User: The target is a bacterial DUF559 domain-containing protein.

Target sequence: MSTERPRALRKNPTEAERSLWKHLRLRQLEGEKLRRQQPLGRYVVDFVCLEKRLIVELDGGQHAEQVASDAERTAWLESQGFRVVRFWNHHVLNDIEAVKEAIRDALLRR

Starting minibinder: MDEKEALKILKKAGKDPEKVGKAMAKYAKKKGAKASEFFRYAHKLYPYKFLVPMYLVFRKYLAQ

Co-folded model of the target and the binder:
């Protein structure tokens, strides 16, 4: 068994995930209900607004295999009617207001 | 802001956050546009994670 997959269903949230959740929970952003760690098909997405069909994902790496995996994941989620937006972890930690504005725009466009 | 003109400006500025942010702020000031309109057009050219540094420069020059 690969040590790169210690868990099948859930992962501990990163600091960036915890930080962003503090700003998304309780309908704080445009009154929209966001959920975290939501299973959708074979994936578990970081955050989703089901009503607006918007998925928000946080990214910490830039490896070639991670880029290809992200494309497959995105294509499947989009085939299910979702829009997927991604942000670097360091932007969430260091520039949270810009990340919030980007998410707000994405929520309002639907 | 007009979508066709905004996309033309973004394409001409390329991927340099300083050039993108300055050019879009100049255009947004001319049109009286809100800061939030930046993502409306810019997301069509690049993923959101590449737009954050551009937006930060945009906000800096928009406020001047």
């Amino acid at each position: 068994m690969s040590t790169e997959r210690p868990r099948a269903l859930r992962k501990n949230p990163t600091e960036a995930e915890r930080s962003l959740w503090k700003h998304l929970r309780l309908r704080q952003l445009e009154g929209e209900k966001l959920r975290r760690q939501q299973p959708l098909g074979r994936y578990v997405v970081d955050f989703v607004c089901l009503e607006k069909r918007l998925i928000v994902e946080l990214d910490g790496g830039q490896h070639a295999e991670q880029v290809a995996s992200d494309a497959e994941r995105t294509a499947w989620l989009e085939s299910q009617g979702f829009r997927v937006v991604r942000f670097w972890n360091h932007h969430v930690l260091n520039d949270i207001e810009a990340v919030k504005e980007a998410i707000r725009d994405a929520l309002l466009r639907r | 802001m007009d979508e066709k003109e905004a996309l033309k400006i973004l394409k001409k500025a390329g991927k340099d956050p300083e050039k993108v942010g300055k050019a879009m702020a100049k255009y947004a000031k001319k049109k009286g546009a809100k800061a939030s309109e930046f993502f409306r057009y810019a997301h069509k050219l690049y993923p959101y994670k590449f737009l954050v540094p551009m937006y930060l420069v945009f906000r800096k020059y928009l406020a001047q």

All structures and binding effects here are computed predictions, not measurements.

The first trial is Lys49Arg. The binder's Lys49 forms a salt bridge with target Asp59 and touches Arg86, Phe87 and Trp88. What happens?

Reply: The edit is predicted to improve binding and enters the baseline, the design that each new edit modifies. Arginine keeps those contacts despite nearing the like charge of target Arg86. Its broad, flat end may suit this partly aromatic patch.

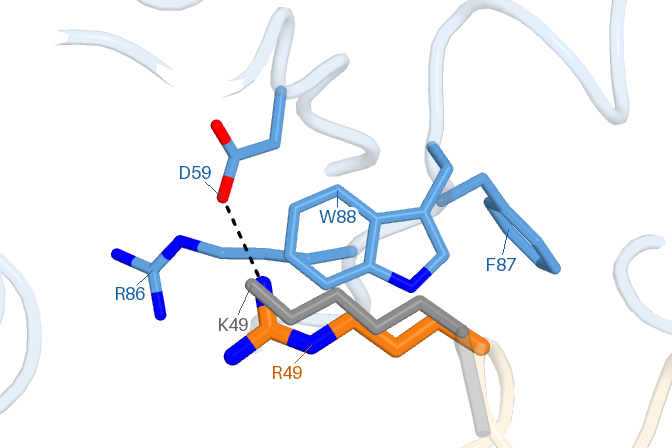
Lys49Arg with Asp59, Arg86, Phe87 and Trp88, showing the old side chain in gray, the new in orange and target residues in blue. Each close-up shows one of several predicted models, with close polar atoms joined by dashes; the discussion ignores those that don't recur across predictions.

User: What about Arg40Lys? Arg40 has a backbone hydrogen bond with target Asp105.

Reply: It scores level with the baseline, so Arg40 stays. Lysine rests against target Arg109, and conserving the charge may explain the tolerance.

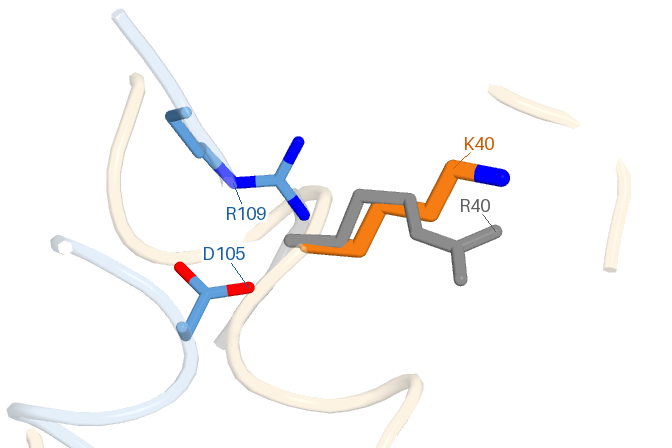
Arg40Lys with target Asp105 and Arg109.

User: Leu56 touches target Asp95 and Ala98. How does Leu56Ile fare?

Reply: It is superior by the score and is carried forward. Isoleucine keeps both contacts, while binder Arg59 gains a salt bridge to target Asp95. Binder Tyr48 trades a hydrogen bond to target Arg109 for packing against Asp105. The different branching may seat the helix better.

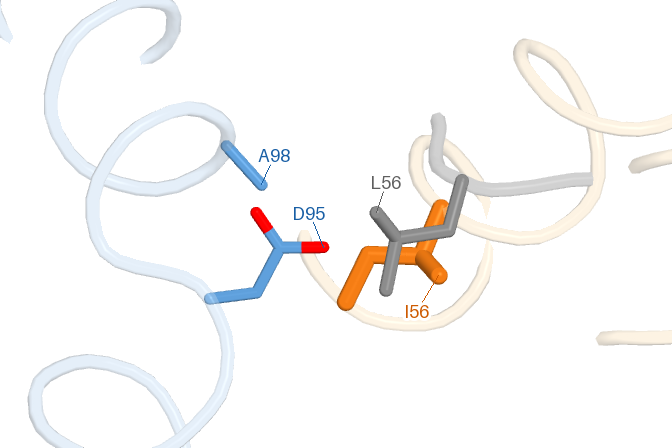
Leu56Ile with target Asp95 and Ala98.

User: And Phe39Tyr+Phe50Glu? Phe39 lies against target Glu101, Ala102 and Asp105, while Phe50 has no consistent target contact.

Reply: The predicted effect is positive, and both edits join the baseline. Tyr39 keeps the packing and adds a hydrogen bond to the backbone of target Ala98, while Glu50 stays off the interface. That bond may help, though this trial cannot separate the edits.

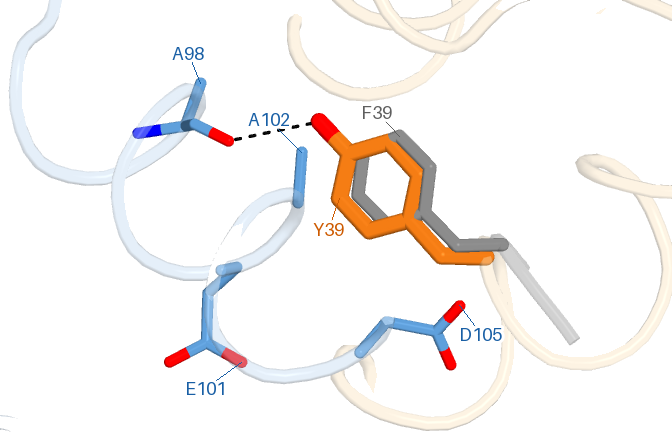
Phe39Tyr with target Ala98, Glu101, Ala102 and Asp105.

User: Next is Tyr48Asn+Val52Asn. Tyr48 touches target Val85, Phe87, Ala102 and Ala106 and hydrogen-bonds to Asp105. Val52 meets target Phe87, His91 and Val99.

Reply: The pair scores far below the baseline, and the binder cannot be placed reliably. Small polar amides probably cover this largely hydrophobic surface poorly.

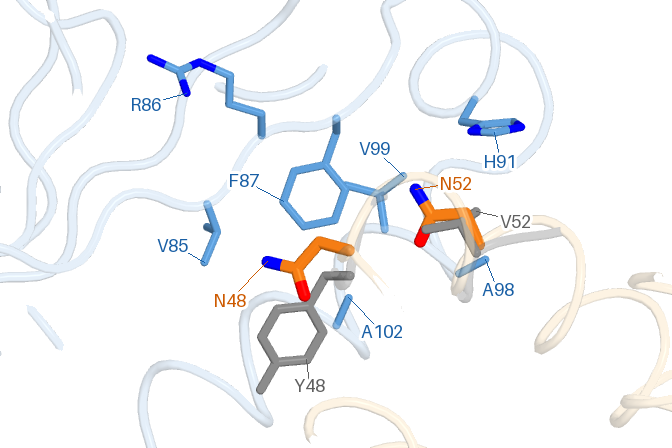
Tyr48Asn+Val52Asn overlaid on the earlier pose, with target Val85, Phe87, His91, Val99 and Ala102.

User: What does Tyr55Trp+Arg59Lys do? Tyr55 rests on target Ala98 and Glu101, and Arg59 pairs with target Asp95.

Reply: It is predicted to impair binding. Tryptophan keeps the tyrosine's contacts and adds target Glu97, while lysine moves the salt bridge to Glu97. Either the bulkier ring or the switch of partner could be responsible.

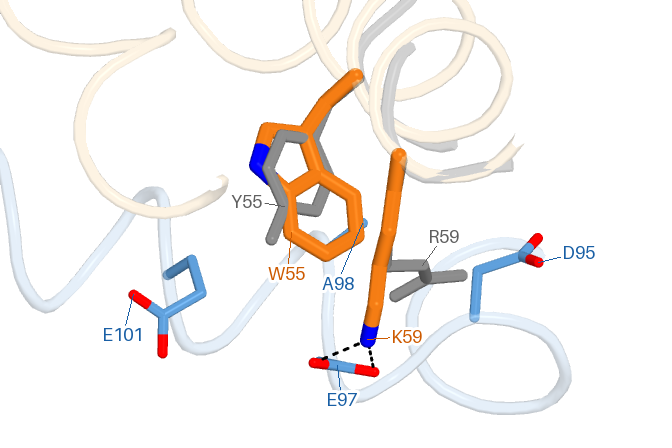
Tyr55Trp+Arg59Lys with target Asp95, Glu97, Ala98 and Glu101.

User: How about Val52Ser, replacing the valine against target Phe87, His91 and Val99?

Reply: The predicted effect is strongly negative, and no dependable binding mode emerges. Serine is likely too small and polar for this patch.

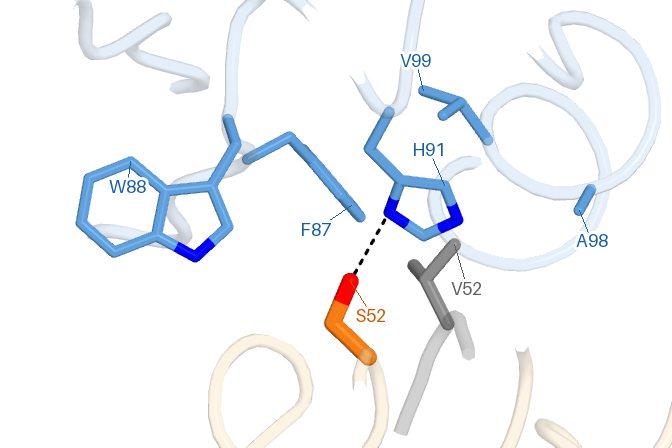
Val52Ser with target Phe87, Trp88, His91, Ala98 and Val99.

User: Tyr55His+Arg59Leu changes the ring on target Ala98 and Glu101 and the partner of target Asp95. What follows?

Reply: It is far inferior by the score, with the binder's placement uncertain. Leucine cannot form a salt bridge and histidine offers a smaller ring, so either may contribute.

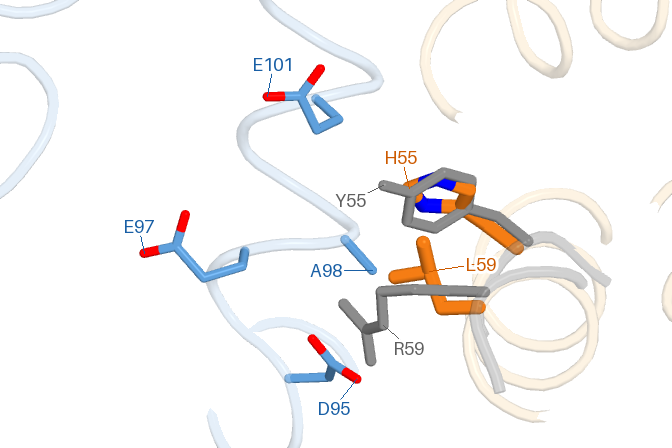
Tyr55His+Arg59Leu overlaid on the earlier pose, with target Asp95, Glu97, Ala98 and Glu101.

User: And Ser36Phe+Tyr39Phe? Ser36 grazes target Glu101, and Tyr39 hydrogen-bonds to target Ala98.

Reply: This scores below the baseline. Phe36 still only brushes Glu101, while Phe39 keeps the ring's packing but loses the hydrogen bond. That again suggests a useful hydroxyl, without isolating it.

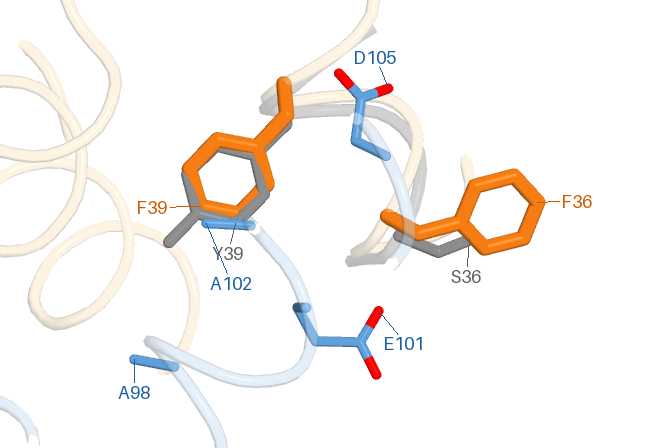
Ser36Phe+Tyr39Phe with target Ala98, Glu101, Ala102 and Asp105.

User: In the baseline, Arg40 only just reaches target Asp105. What about Arg40Met?

Reply: It is predicted to destabilize the complex greatly. Methionine makes no lasting target contact, the binder shifts, and the salt bridges to target Asp59 and Asp95 disappear. Positive charge may matter here, but Arg40's sparse contacts do not explain so large an effect.

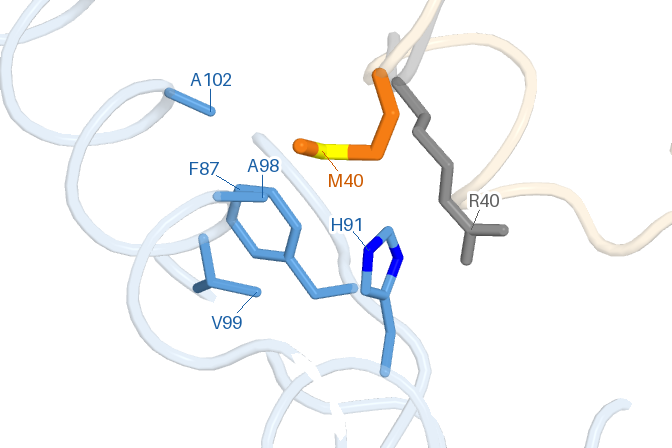
Arg40Met, with the earlier binder overlaid on the new pose beside target Phe87, His91, Ala98, Val99 and Ala102.

User: Tyr39 bonds to target Ala98 and covers Glu101, Ala102 and Asp105. How does Tyr39Arg do?

Reply: It scores far below the baseline and yields no trustworthy arrangement. Despite the nearby acids, the site seems to need an aromatic ring more than a positive charge.

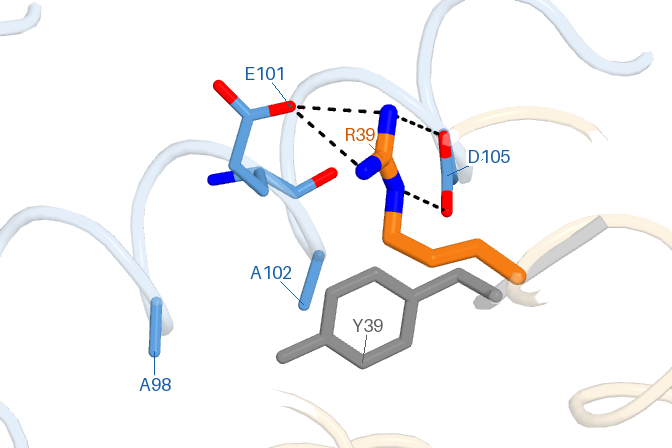
Tyr39Arg with target Ala98, Glu101, Ala102 and Asp105.

User: His43 leans on target Arg109. What of His43Trp?

Reply: The predicted effect is neutral, so His43 remains. Tryptophan also leans on Arg109, its extra bulk apparently adding little.

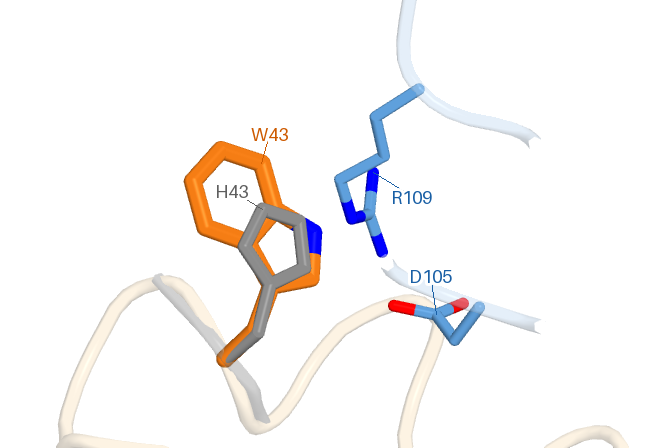
His43Trp with target Asp105 and Arg109.

User: Next is Arg40Gln+Tyr55Met. Arg40 grazes target Asp105, and Tyr55 sits on target Ala98 and Glu101.

Reply: The pair is predicted to impair binding severely. Gln40 touches target Arg109, and Met55 scarcely reaches Glu101. Binder Tyr39 loses its hydrogen bond, and binder Arg59 switches from target Asp95 to Glu101. Losing the charge, the ring or both may be the cause.

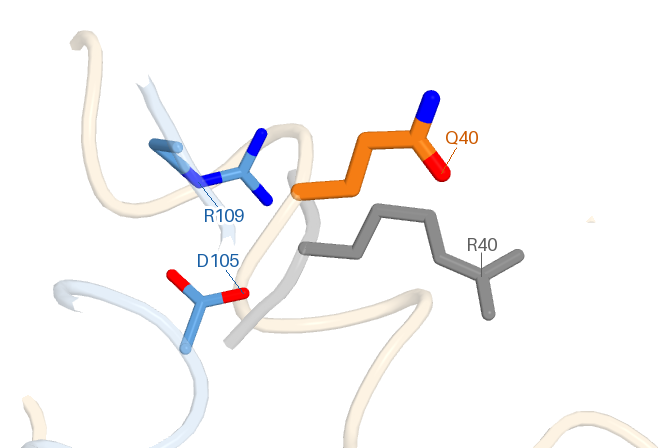
Arg40Gln with target Asp105 and Arg109.

User: What about Arg59Gln alone, at the salt bridge with target Asp95?

Reply: It is far inferior by the score, and the model cannot settle on a placement. Glutamine is shorter and neutral, which suggests that the charged link to Asp95 matters.

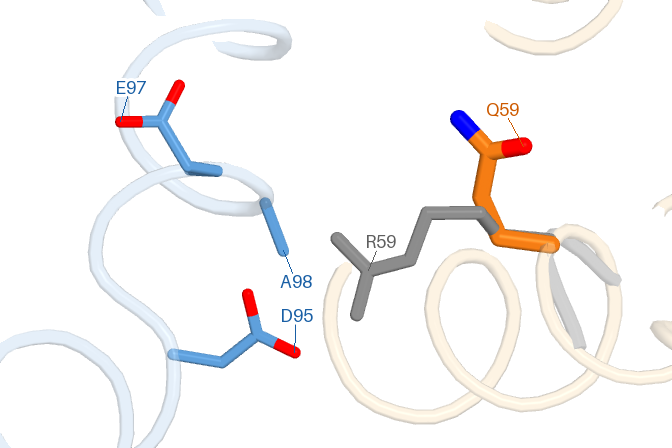
Arg59Gln overlaid on the earlier pose, with target Asp95, Glu97 and Ala98.

User: Arg49 pairs with target Asp59 and lies along Arg86, Phe87 and Trp88. What does Arg49Leu do?

Reply: Its predicted effect is strongly negative, leaving no reliable complex to inspect. Hydrophobic bulk apparently cannot replace the long, charged side chain.

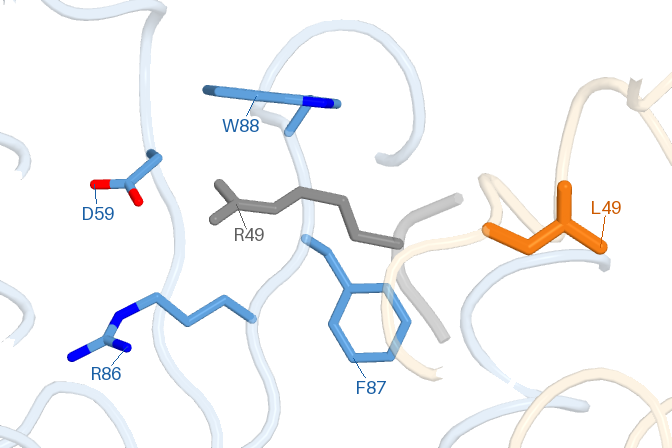
Arg49Leu overlaid on the earlier pose, with target Asp59, Arg86, Phe87 and Trp88.

User: And Arg49Ser+Met54Ala? Arg49 has those same partners, while Met54 has no regular target contact.

Reply: The pair is predicted to destabilize the complex. Ser49 only skims target Arg86, Phe87 and His91, Ala54 stays off the interface, and the salt bridges to target Asp59 and Asp95 are lost. New hydrogen bonds from binder Tyr39 to target Arg109 and binder Tyr48 to target Ala106 may soften the loss.

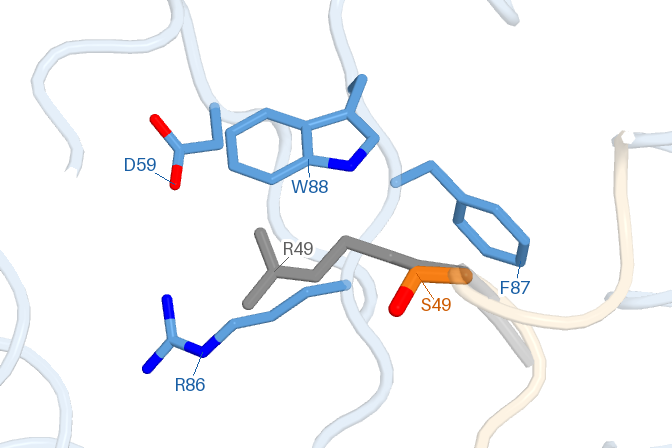
Arg49Ser with target Asp59, Arg86, Phe87 and Trp88.

User: How does Arg49Glu fare, again replacing the partner of target Asp59?

Reply: It scores far below the baseline. The binder moves, and glutamate finds no stable partner on the target, plausibly because Asp59 repels it.

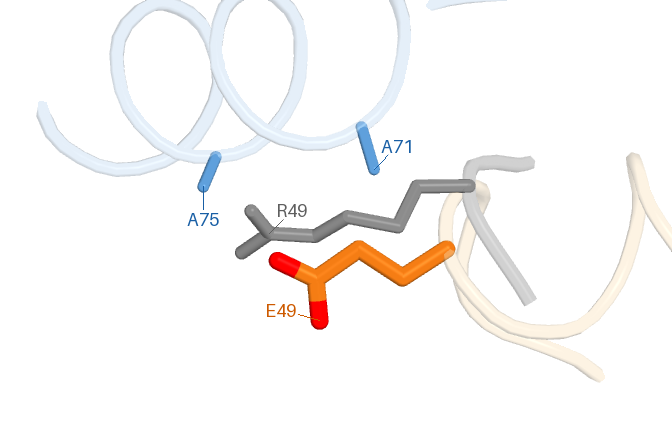
Arg49Glu, with the earlier binder overlaid on the new pose beside target Ala71 and Ala75.

User: Ser36 lightly touches target Glu101. What about Ser36His?

Reply: Predicted binding is essentially unchanged, and Ser36 stays. Histidine touches Glu101 just as lightly, suggesting a peripheral position.

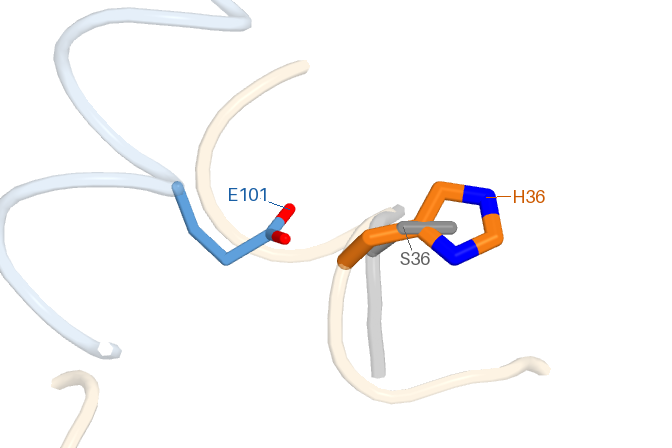
Ser36His with target Glu101.

User: Which design is best overall, and what does this target want?

Reply: The best carries Phe39Tyr+Lys49Arg+Phe50Glu+Leu56Ile. It scores far above the start, with a confidently predicted interface.

Final sequence: MDEKEALKILKKAGKDPEKVGKAMAKYAKKKGAKASEFYRYAHKLYPYRELVPMYIVFRKYLAQ

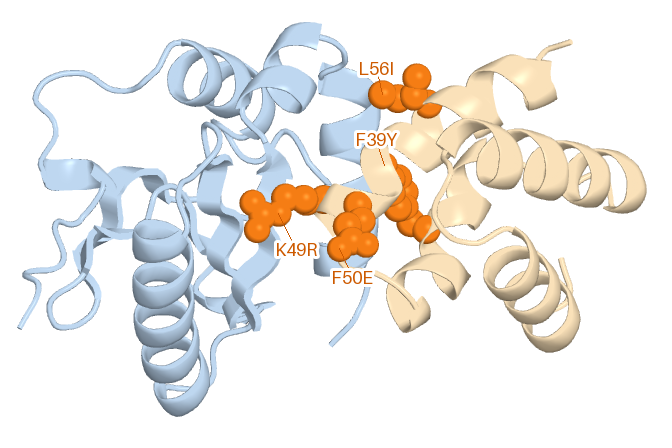
The final complex, with the target pale blue, the binder pale orange and side chains that differ from the start as orange spheres.

The predictions favor a hydrophobic center on the binder's fourth helix, with Tyr48 and Val52 around target Phe87 and binder Pro53 against target His91. Two binder arginines flank it, Arg49 pairing with target Asp59 and Arg59 with target Asp95. Around target Ala98, they favor isoleucine at binder position 56 and tyrosines at 39 and 55, although the evidence for 55 comes only from paired edits.

Binder position 40 appears to need a positive charge, while 36 tolerates histidine and 43 tryptophan. The predictions argue against small polar residues in the center, removing the ring at 39, and giving up the positive charge at 40, 49 or 59.